Designing a minibinder against a DUF1273 protein

The target is a DUF1273 domain-containing protein from Bacillota, and the sequence used may be a single domain of it. The binding site combines the ends of two helices with neighbouring loops and strands, mixing aromatic side chains with charged ones. The binder is a helical miniprotein of 63 residues. All structures and binding effects here are computed rather than measured, and they could be mistaken.

Target sequence: MDIFRVSFIGHRVVYEYRQVEEELDEVIELLHRKYGFIDFNVGRNGEFDELATQAVRRFRREWEEWCELTLVEPYPVANLDIIEKSYDSVIIPTDRKCHYKAAIGERNKWLAENCDMMVVYIKRDYGGAYKCYKYAQELGVPIMNIADNIKNNYEK

Starting binder: NEKKRKNLQRFLRVSRAYVRHLEKALTKYRSGKISEEEKEEKMDEYEFPFFAFLRRYLRSLRQ

Predicted starting complex, target first:
């Protein structure tokens, strides 16, 4: 692999927004120092995806030349020509034959198969993000689960 | 090929950014705007990621 690629996968609902933002900024800085140029792959399917996207955009305020931001969509979307302007590239790894209910899962598999590392937010042992996390483990992809570094205040 | 050309463009972009940042830090130091310690911190901030990318890029050329 020529450049380092990072895929972001996580739950659609995030409760610890501030802590997740802080952890994402720290992880991105760590990876940048270690690998230099990074292609960040993000989705648009929930709150973790949005937080990851915003973390990369904060990083790009200083380090724009040192990374790319790639959107990976499960299927074609309206206004793609407008959406493309906010990313360095857009990839739709599924074809038109893929049923829309299966498309998110297939996009998630592509994210796991096409990266050097995954940064994930996984707190539950069910759902599409969890399934992708298990699949990435089976593939032997290095994984950083930022949920491991976040304290759950409503248990205390 | 297209992949090699794109990777070369990425390397050139980062290299120009690296040189610009080093020159900026040296200029500030020589004009007295920052200390030697501040200059070294700025240079380290860009050196580590640059050489990390350089090593990865050079490895890709041997393959």
């Amino acid at each position: 692999m020529d450049i380092f690629r990072v895929s972001f996968i996580g739950h659609r609902v995030v409760y610890e927004y501030r802590q997740v933002e802080e952890e994402l900024d720290e992880v991105i800085e760590l990876l940048h120092r270690k690998y230099g140029f990074i292609d960040f792959n993000v989705g648009r399917n929930g709150e973790f995806d949005e937080l990851a996207t915003q973390a990369v955009r904060r990083f790009r305020r200083e380090w724009e030349e040192w990374c790319e931001l790639t959107l990976v969509e499960p299927y074609p979307v309206a206004n793609l020509d407008i959406i493309e302007k906010s990313y360095d590239s857009v990839i739709i790894p599924t074809d038109r034959k893929c049923h829309y209910k299966a498309a998110i899962g297939e996009r998630n598999k592509w994210l796991a198969e096409n990266c050097d590392m995954m940064v994930v937010y996984i707190k539950r042992d069910y759902g599409g993000a969890y399934k992708c996390y298990k699949y990435a483990q089976e593939l032997g992809v290095p994984i950083m689960n930022i949920a491991d570094n976040i304290k759950n205040n409503y248990e205390k | 090929n297209e992949k090699k050309r794109k990777n070369l463009q990425r390397f050139l972009r980062v290299s120009r950014a690296y040189v610009r940042h080093l020159e900026k830090a040296l200029t500030k130091y020589r004009s007295g705007k920052i200390s030697e310690e501040e200059k070294e911190e700025k240079m380290d901030e860009y050196e580590f990621p640059f050489f990390a990318f350089l090593r990865r890029y050079l490895r890709s050329l041997r393959q």

The target presents Ile3, Phe37, Trp63 and Trp66 as a hydrophobic surface. Around it lie the acidic Asp2, Glu62, Glu65 and Glu68, and the stretch from His32 to Gly36. The binder's first helix runs from the target's Asp2 across Phe37 to Glu65, while its second runs from Trp63 past Tyr35 to Phe4. Every edit is made in the binder, and each design is compared with the reference, meaning the best design so far. Initially that is the starting binder.

Binding after R56L is predicted to be much weaker. The binder's Arg56, in the second helix, lies against the target's Phe4, whereas leucine touches Met1 instead. The salt bridge from the binder's Lys3 to the target's Asp2 also disappears, and the binder's Arg13 rearranges its contacts. Leucine may be too short to replace arginine at this edge.

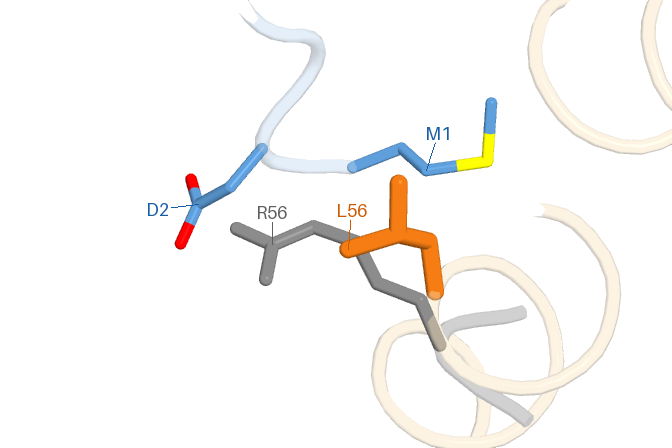
R56L near the target's Met1 and Asp2, with the old binder laid onto the new pose, the old side chain gray, the new one orange and target residues blue. Here and below, any dashes link polar atoms that lie close in one sampled model; only those that persist from model to model count as bonds in the text.

Following R10F, the binder is expected to hold the target far less tightly. Arg10, in the binder's first helix, does two jobs: its aliphatic stem rests on the target's Ile3 and Phe37, and its charged tip pairs with Glu68. Phenylalanine keeps these neighbours and adds the target's Met1, but cannot form the salt bridge. Extra hydrophobic contact seems a poor exchange for the charge pair.

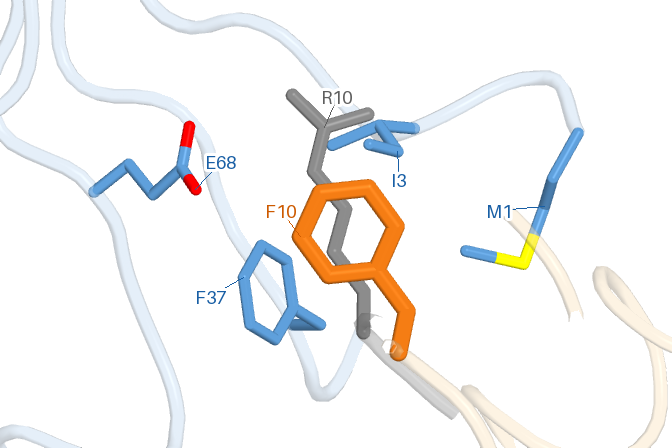
R10F with the target's Met1, Ile3, Phe37 and Glu68.

Once V14N/F48W is introduced, the model makes this a much weaker binder. In the reference, the binder's Val14 sits against the target's Phe37 and Trp66, and its Phe48 against Arg33. The variant has no reliable bound arrangement to inspect. A polar amide between aromatic rings could be costly, as could the larger indole, and this design cannot separate them.

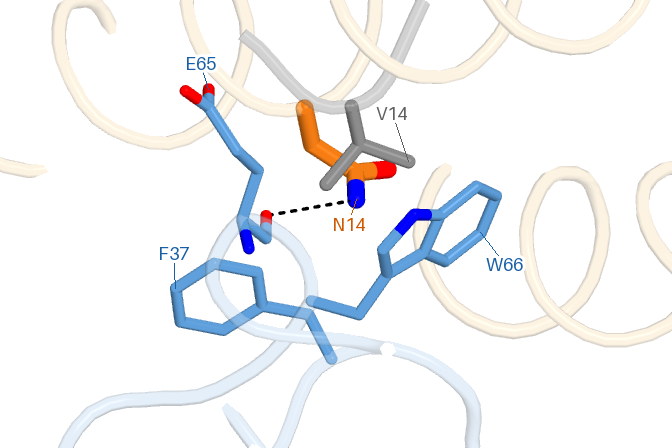
V14N with the target's Phe37, Glu65 and Trp66.

With Y46F, the binder appears in the prediction to bind less tightly. Tyr46, in the binder's second helix, touches the target's Trp63 and Trp66, while phenylalanine touches only Trp63. The edit removes just a hydroxyl, which may add reach or help position the ring.

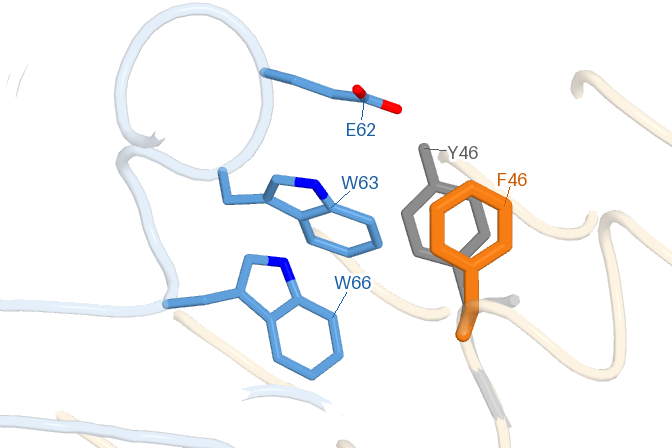
Y46F with the target's Glu62, Trp63 and Trp66.

The predicted interaction between the target and the A52W variant suffers greatly. The binder's Ala52 lies against the target's Tyr35, and with tryptophan there the complex cannot be modelled with confidence. A likely explanation is that a large, rigid ring does not fit where the second helix passes so close to the target.

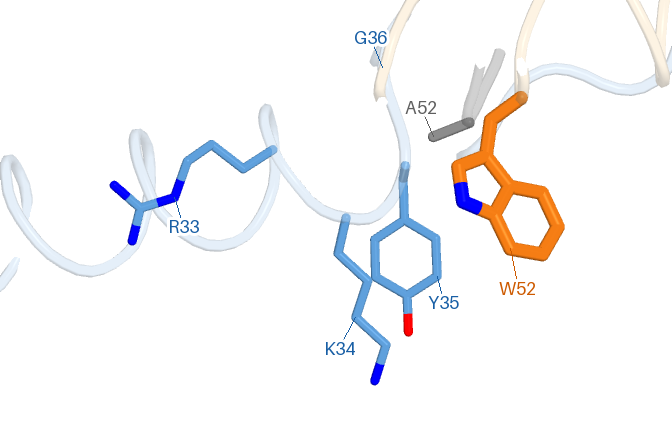
A52W with the target's Arg33, Lys34, Tyr35 and Gly36.

A17R/R20N in the binder is expected to lower affinity sharply. Both positions face the target's Glu65 from the first helix, Ala17 touching it and Arg20 forming a salt bridge. Moving the positive charge one helical turn leaves no dependable model of the complex. Crowding at position 17, loss of the bridge, or both could be responsible.

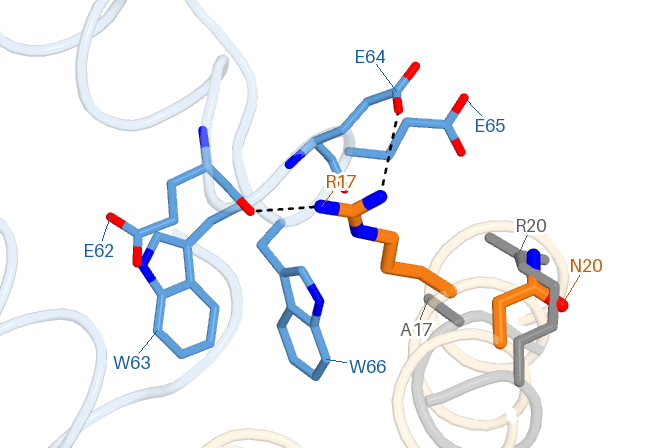
A17R/R20N with the target's Glu62, Trp63, Glu64, Glu65 and Trp66.

Binding after V14I is computed to be far weaker. Like valine, the binder's Ile14 touches the target's Phe37 and Trp66, but the binder's Phe53 loses contact with the target's Ile3. The extra carbon may disturb a tight fit, though so small a change in contacts hardly explains so large an effect.

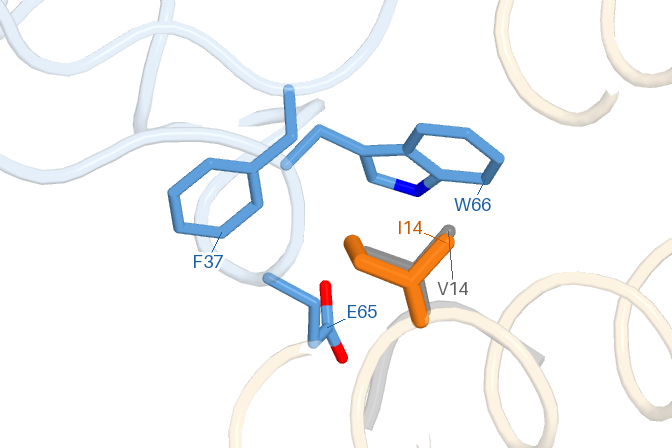
V14I with the target's Phe37, Glu65 and Trp66.

Following P49N, the binder is predicted to bind much less tightly. The binder's Pro49 nestles against the target's His32 and Trp66, while asparagine exchanges His32 for Trp63. In the first helix, the binder's Arg10 and Arg13 both leave the target's Phe37, and new salt bridges to Glu64 and Glu65 do not compensate. Proline's compact ring, or the shape it gives the helix, may help seat the whole binder.

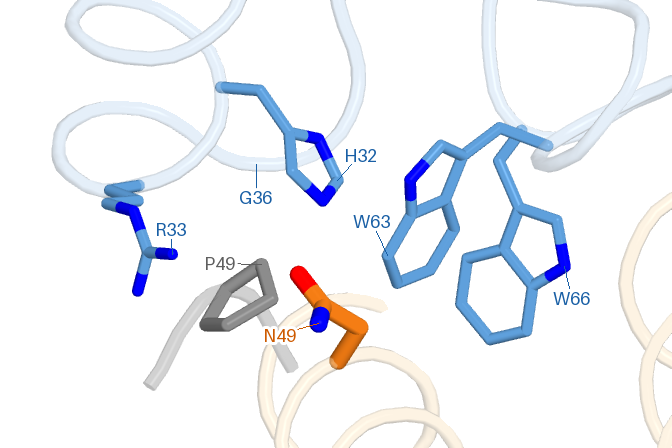
P49N with the target's His32, Arg33, Gly36, Trp63 and Trp66.

Once F53Y is introduced, predicted binding is about the same. The binder's Phe53 covers the target's Ile3, Gly36 and Phe37, and tyrosine retains Ile3 and Phe37. The target's Asp2 swaps its salt bridge from the binder's Lys3 to Arg10, among other shifts. Gains and losses seem to balance, and the starting binder remains the reference.

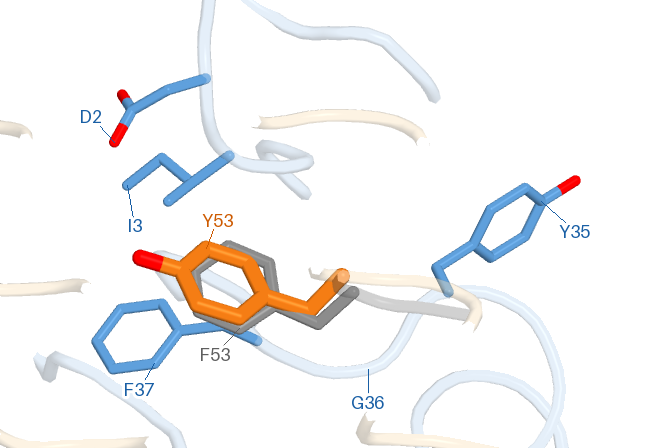
F53Y with the target's Asp2, Ile3, Tyr35, Gly36 and Phe37.

With A17S/A52N, the modelled binder appears to hold the target more tightly. The binder's Ser17 keeps alanine's contact with the target's Glu65 and adds a hydrogen bond to Trp66. Its Asn52 still touches the target's Tyr35, and now hydrogen-bonds to the backbone of Arg33 and Lys34. Small polar side chains can reach such partners without adding much bulk, which may explain why asparagine is accommodated where tryptophan is not. Neither edit can be credited alone, and both pass into the new reference.

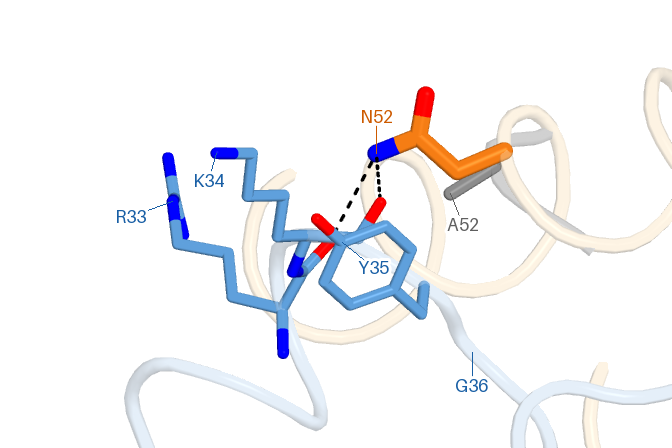
A52N with the target's Arg33, Lys34, Tyr35 and Gly36.

The computed interaction between the target and the D44S variant is essentially unaffected. Position 44, in the binder's second helix, only grazes the target's Arg33 as either aspartate or serine. Opposite charges apparently count for little when they scarcely meet. The edit is not kept.

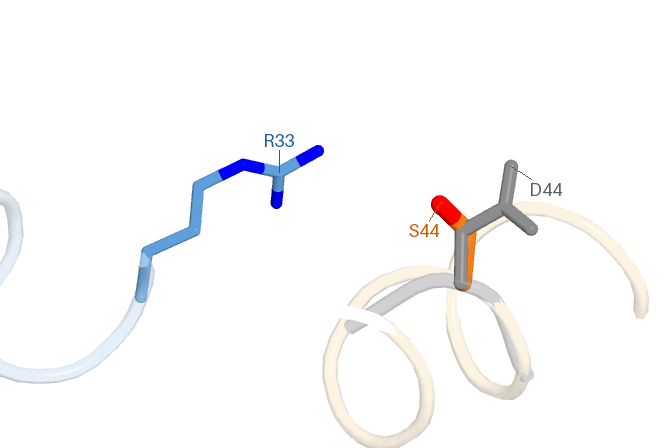
D44S with the target's Arg33.

V14A in the binder is expected to reduce affinity greatly. Valine's contacts with the target's Phe37 and Trp66 give way to a complex with no trustworthy placement. Alanine probably leaves a gap against the rings. Since the larger isoleucine also fares badly, this position seems to select for size and shape as well as hydrophobicity.

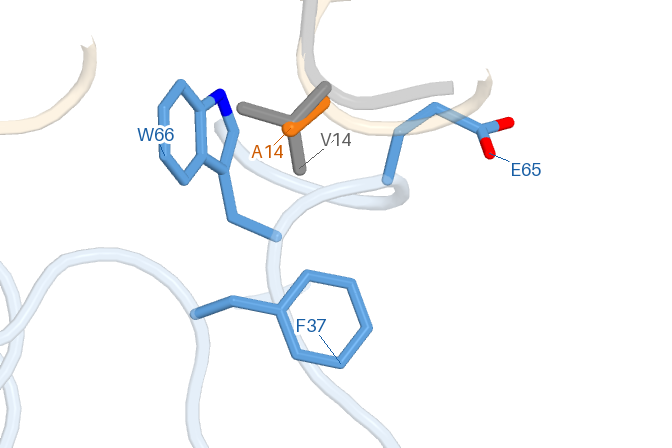
V14A with the target's Phe37, Glu65 and Trp66.

Binding after R10F, now made in the reference carrying Ser17 and Asn52, is again predicted to be much weaker. Phenylalanine touches the target's Ile3, Phe37 and Glu68 but gives up arginine's salt bridge to Glu68. A new hydrogen bond from the binder's Arg13 to the backbone of the target's Cys67 does not offset this. The repeat strengthens the inference that the charge matters.

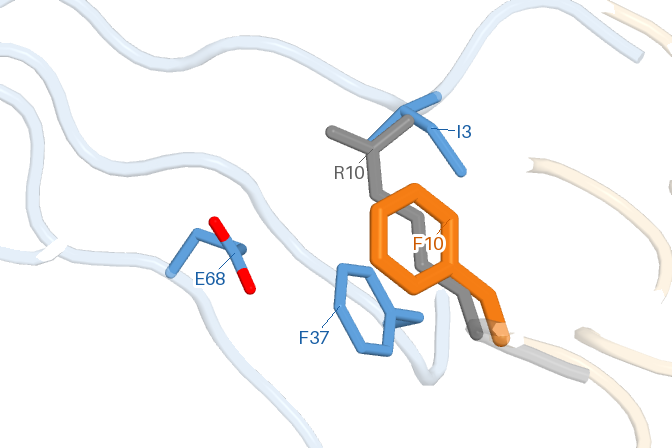
R10F with the target's Ile3, Phe37 and Glu68.

Following S17K/F50W, the binder is expected to bind far less tightly. The binder's Ser17 and Phe50 both meet the target's Trp66, from different helices. Enlarging both removes the serine hydroxyl and may crowd that tryptophan, but the modelled complex is too uncertain to show it. Lysine's poor showing echoes arginine's at position 17, although neither is tested alone.

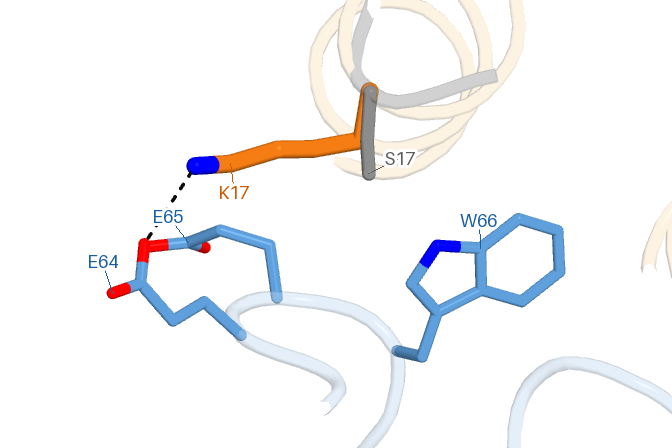
S17K with the target's Glu64, Glu65 and Trp66.

Once R10F/F50T is introduced, this becomes a much weaker binder in the prediction, with no settled position on the target. The edits remove both the charge that pairs with the target's Glu68 and a ring that lies against Trp66. R10F is already very damaging alone, so little can be concluded about threonine.

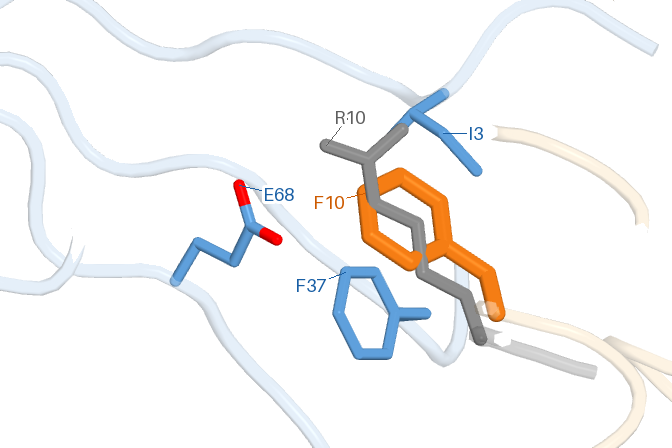
R10F with the target's Ile3, Phe37 and Glu68.

With H21K, the binder appears to bind more tightly in the model. His21, in the binder's first helix, has no consistent contact with the target. Lysine lies along the target's Trp63 and donates a hydrogen bond to the backbone of Glu62. Its long, flexible stem probably reaches partners that histidine cannot, and its charge suits the acidic surroundings. This design becomes the reference.

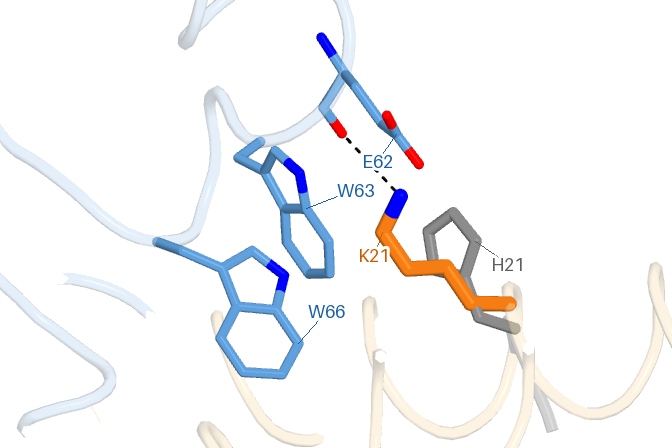
H21K with the target's Glu62, Trp63 and Trp66.

The predicted interaction between the target and the K3R/R59A variant is about as strong as before. Arginine at binder position 3 preserves lysine's salt bridge to the target's Asp2, and binder position 59 makes no lasting contact with either side chain. The interface chemistry changes little, and the reference stays.

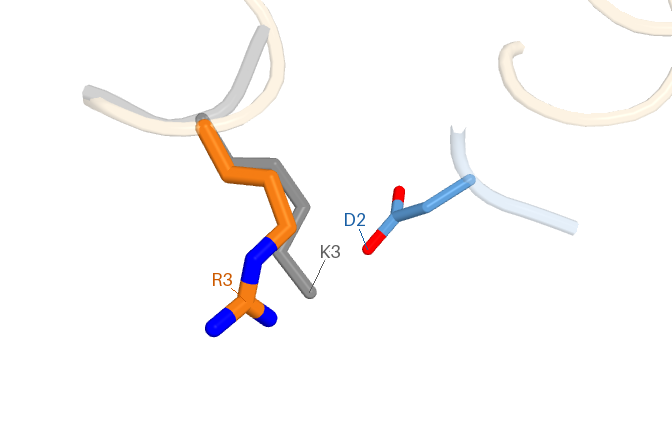
K3R with the target's Asp2.

E45D/F50H in the binder is expected to lower affinity. The binder's Glu45 touches the target's Trp63 but sits near the like-charged Glu62. Aspartate leaves both and forms a salt bridge with the target's Arg33. The binder's His50 still meets the target's Trp66, with a smaller, more polar ring, while its Phe53 loses the target's Gly36. Poorer packing may outweigh the better charge pairing, but the two edits cannot be judged separately.

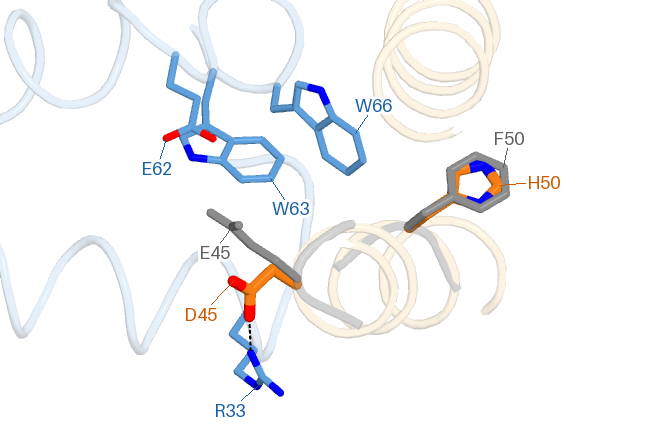
E45D/F50H with the target's Arg33, Glu62, Trp63 and Trp66.

The best design overall carries A17S/H21K/A52N. Its interface is modelled with confidence, and it is predicted to bind much more strongly than the starting binder.

Final binder: NEKKRKNLQRFLRVSRSYVRKLEKALTKYRSGKISEEEKEEKMDEYEFPFFNFLRRYLRSLRQ

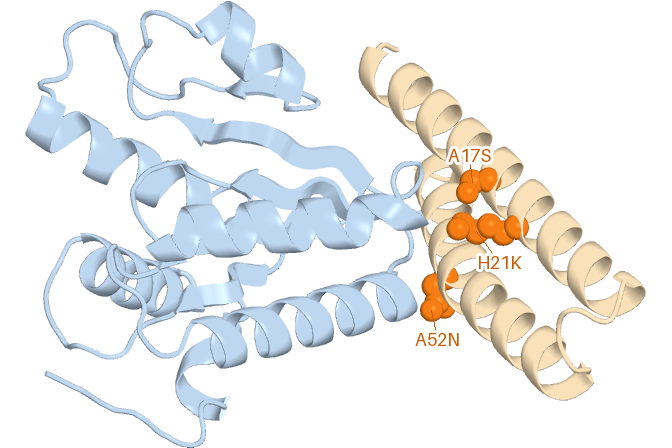
The whole final complex, with the target pale blue, the binder pale orange and the side chains that differ from the start as orange spheres.

For this target, the predictions favor a closely fitted hydrophobic centre. Against the target's Phe37 and Trp66, binder position 14 does best as valine, with neither more nor less bulk. In the binder's second helix, they favor Pro49, Tyr46 beside the target's Trp63, and phenylalanine or tyrosine at position 53. The binder's Phe50 is worth retaining, although it is only ever changed alongside other edits.

Around that centre, the predictions favor long basic side chains on the binder: Arg10 for the target's Glu68, Lys21 for Trp63 and the Glu62 backbone, Arg56 against Phe4, and lysine or arginine at position 3 for Asp2. The binder's Arg13, never edited, also pairs with the target's Glu68. Where the chains come close, small hydrogen-bonding residues are favored, with the binder's Ser17 and Asn52 supported as a pair. Binder positions 44 and 59 appear permissive. The changes to avoid are hydrophobic replacements for Arg10 or Arg56, resizing Val14, removing the Tyr46 hydroxyl or the Pro49 ring, and bulky side chains at position 52 and probably 17.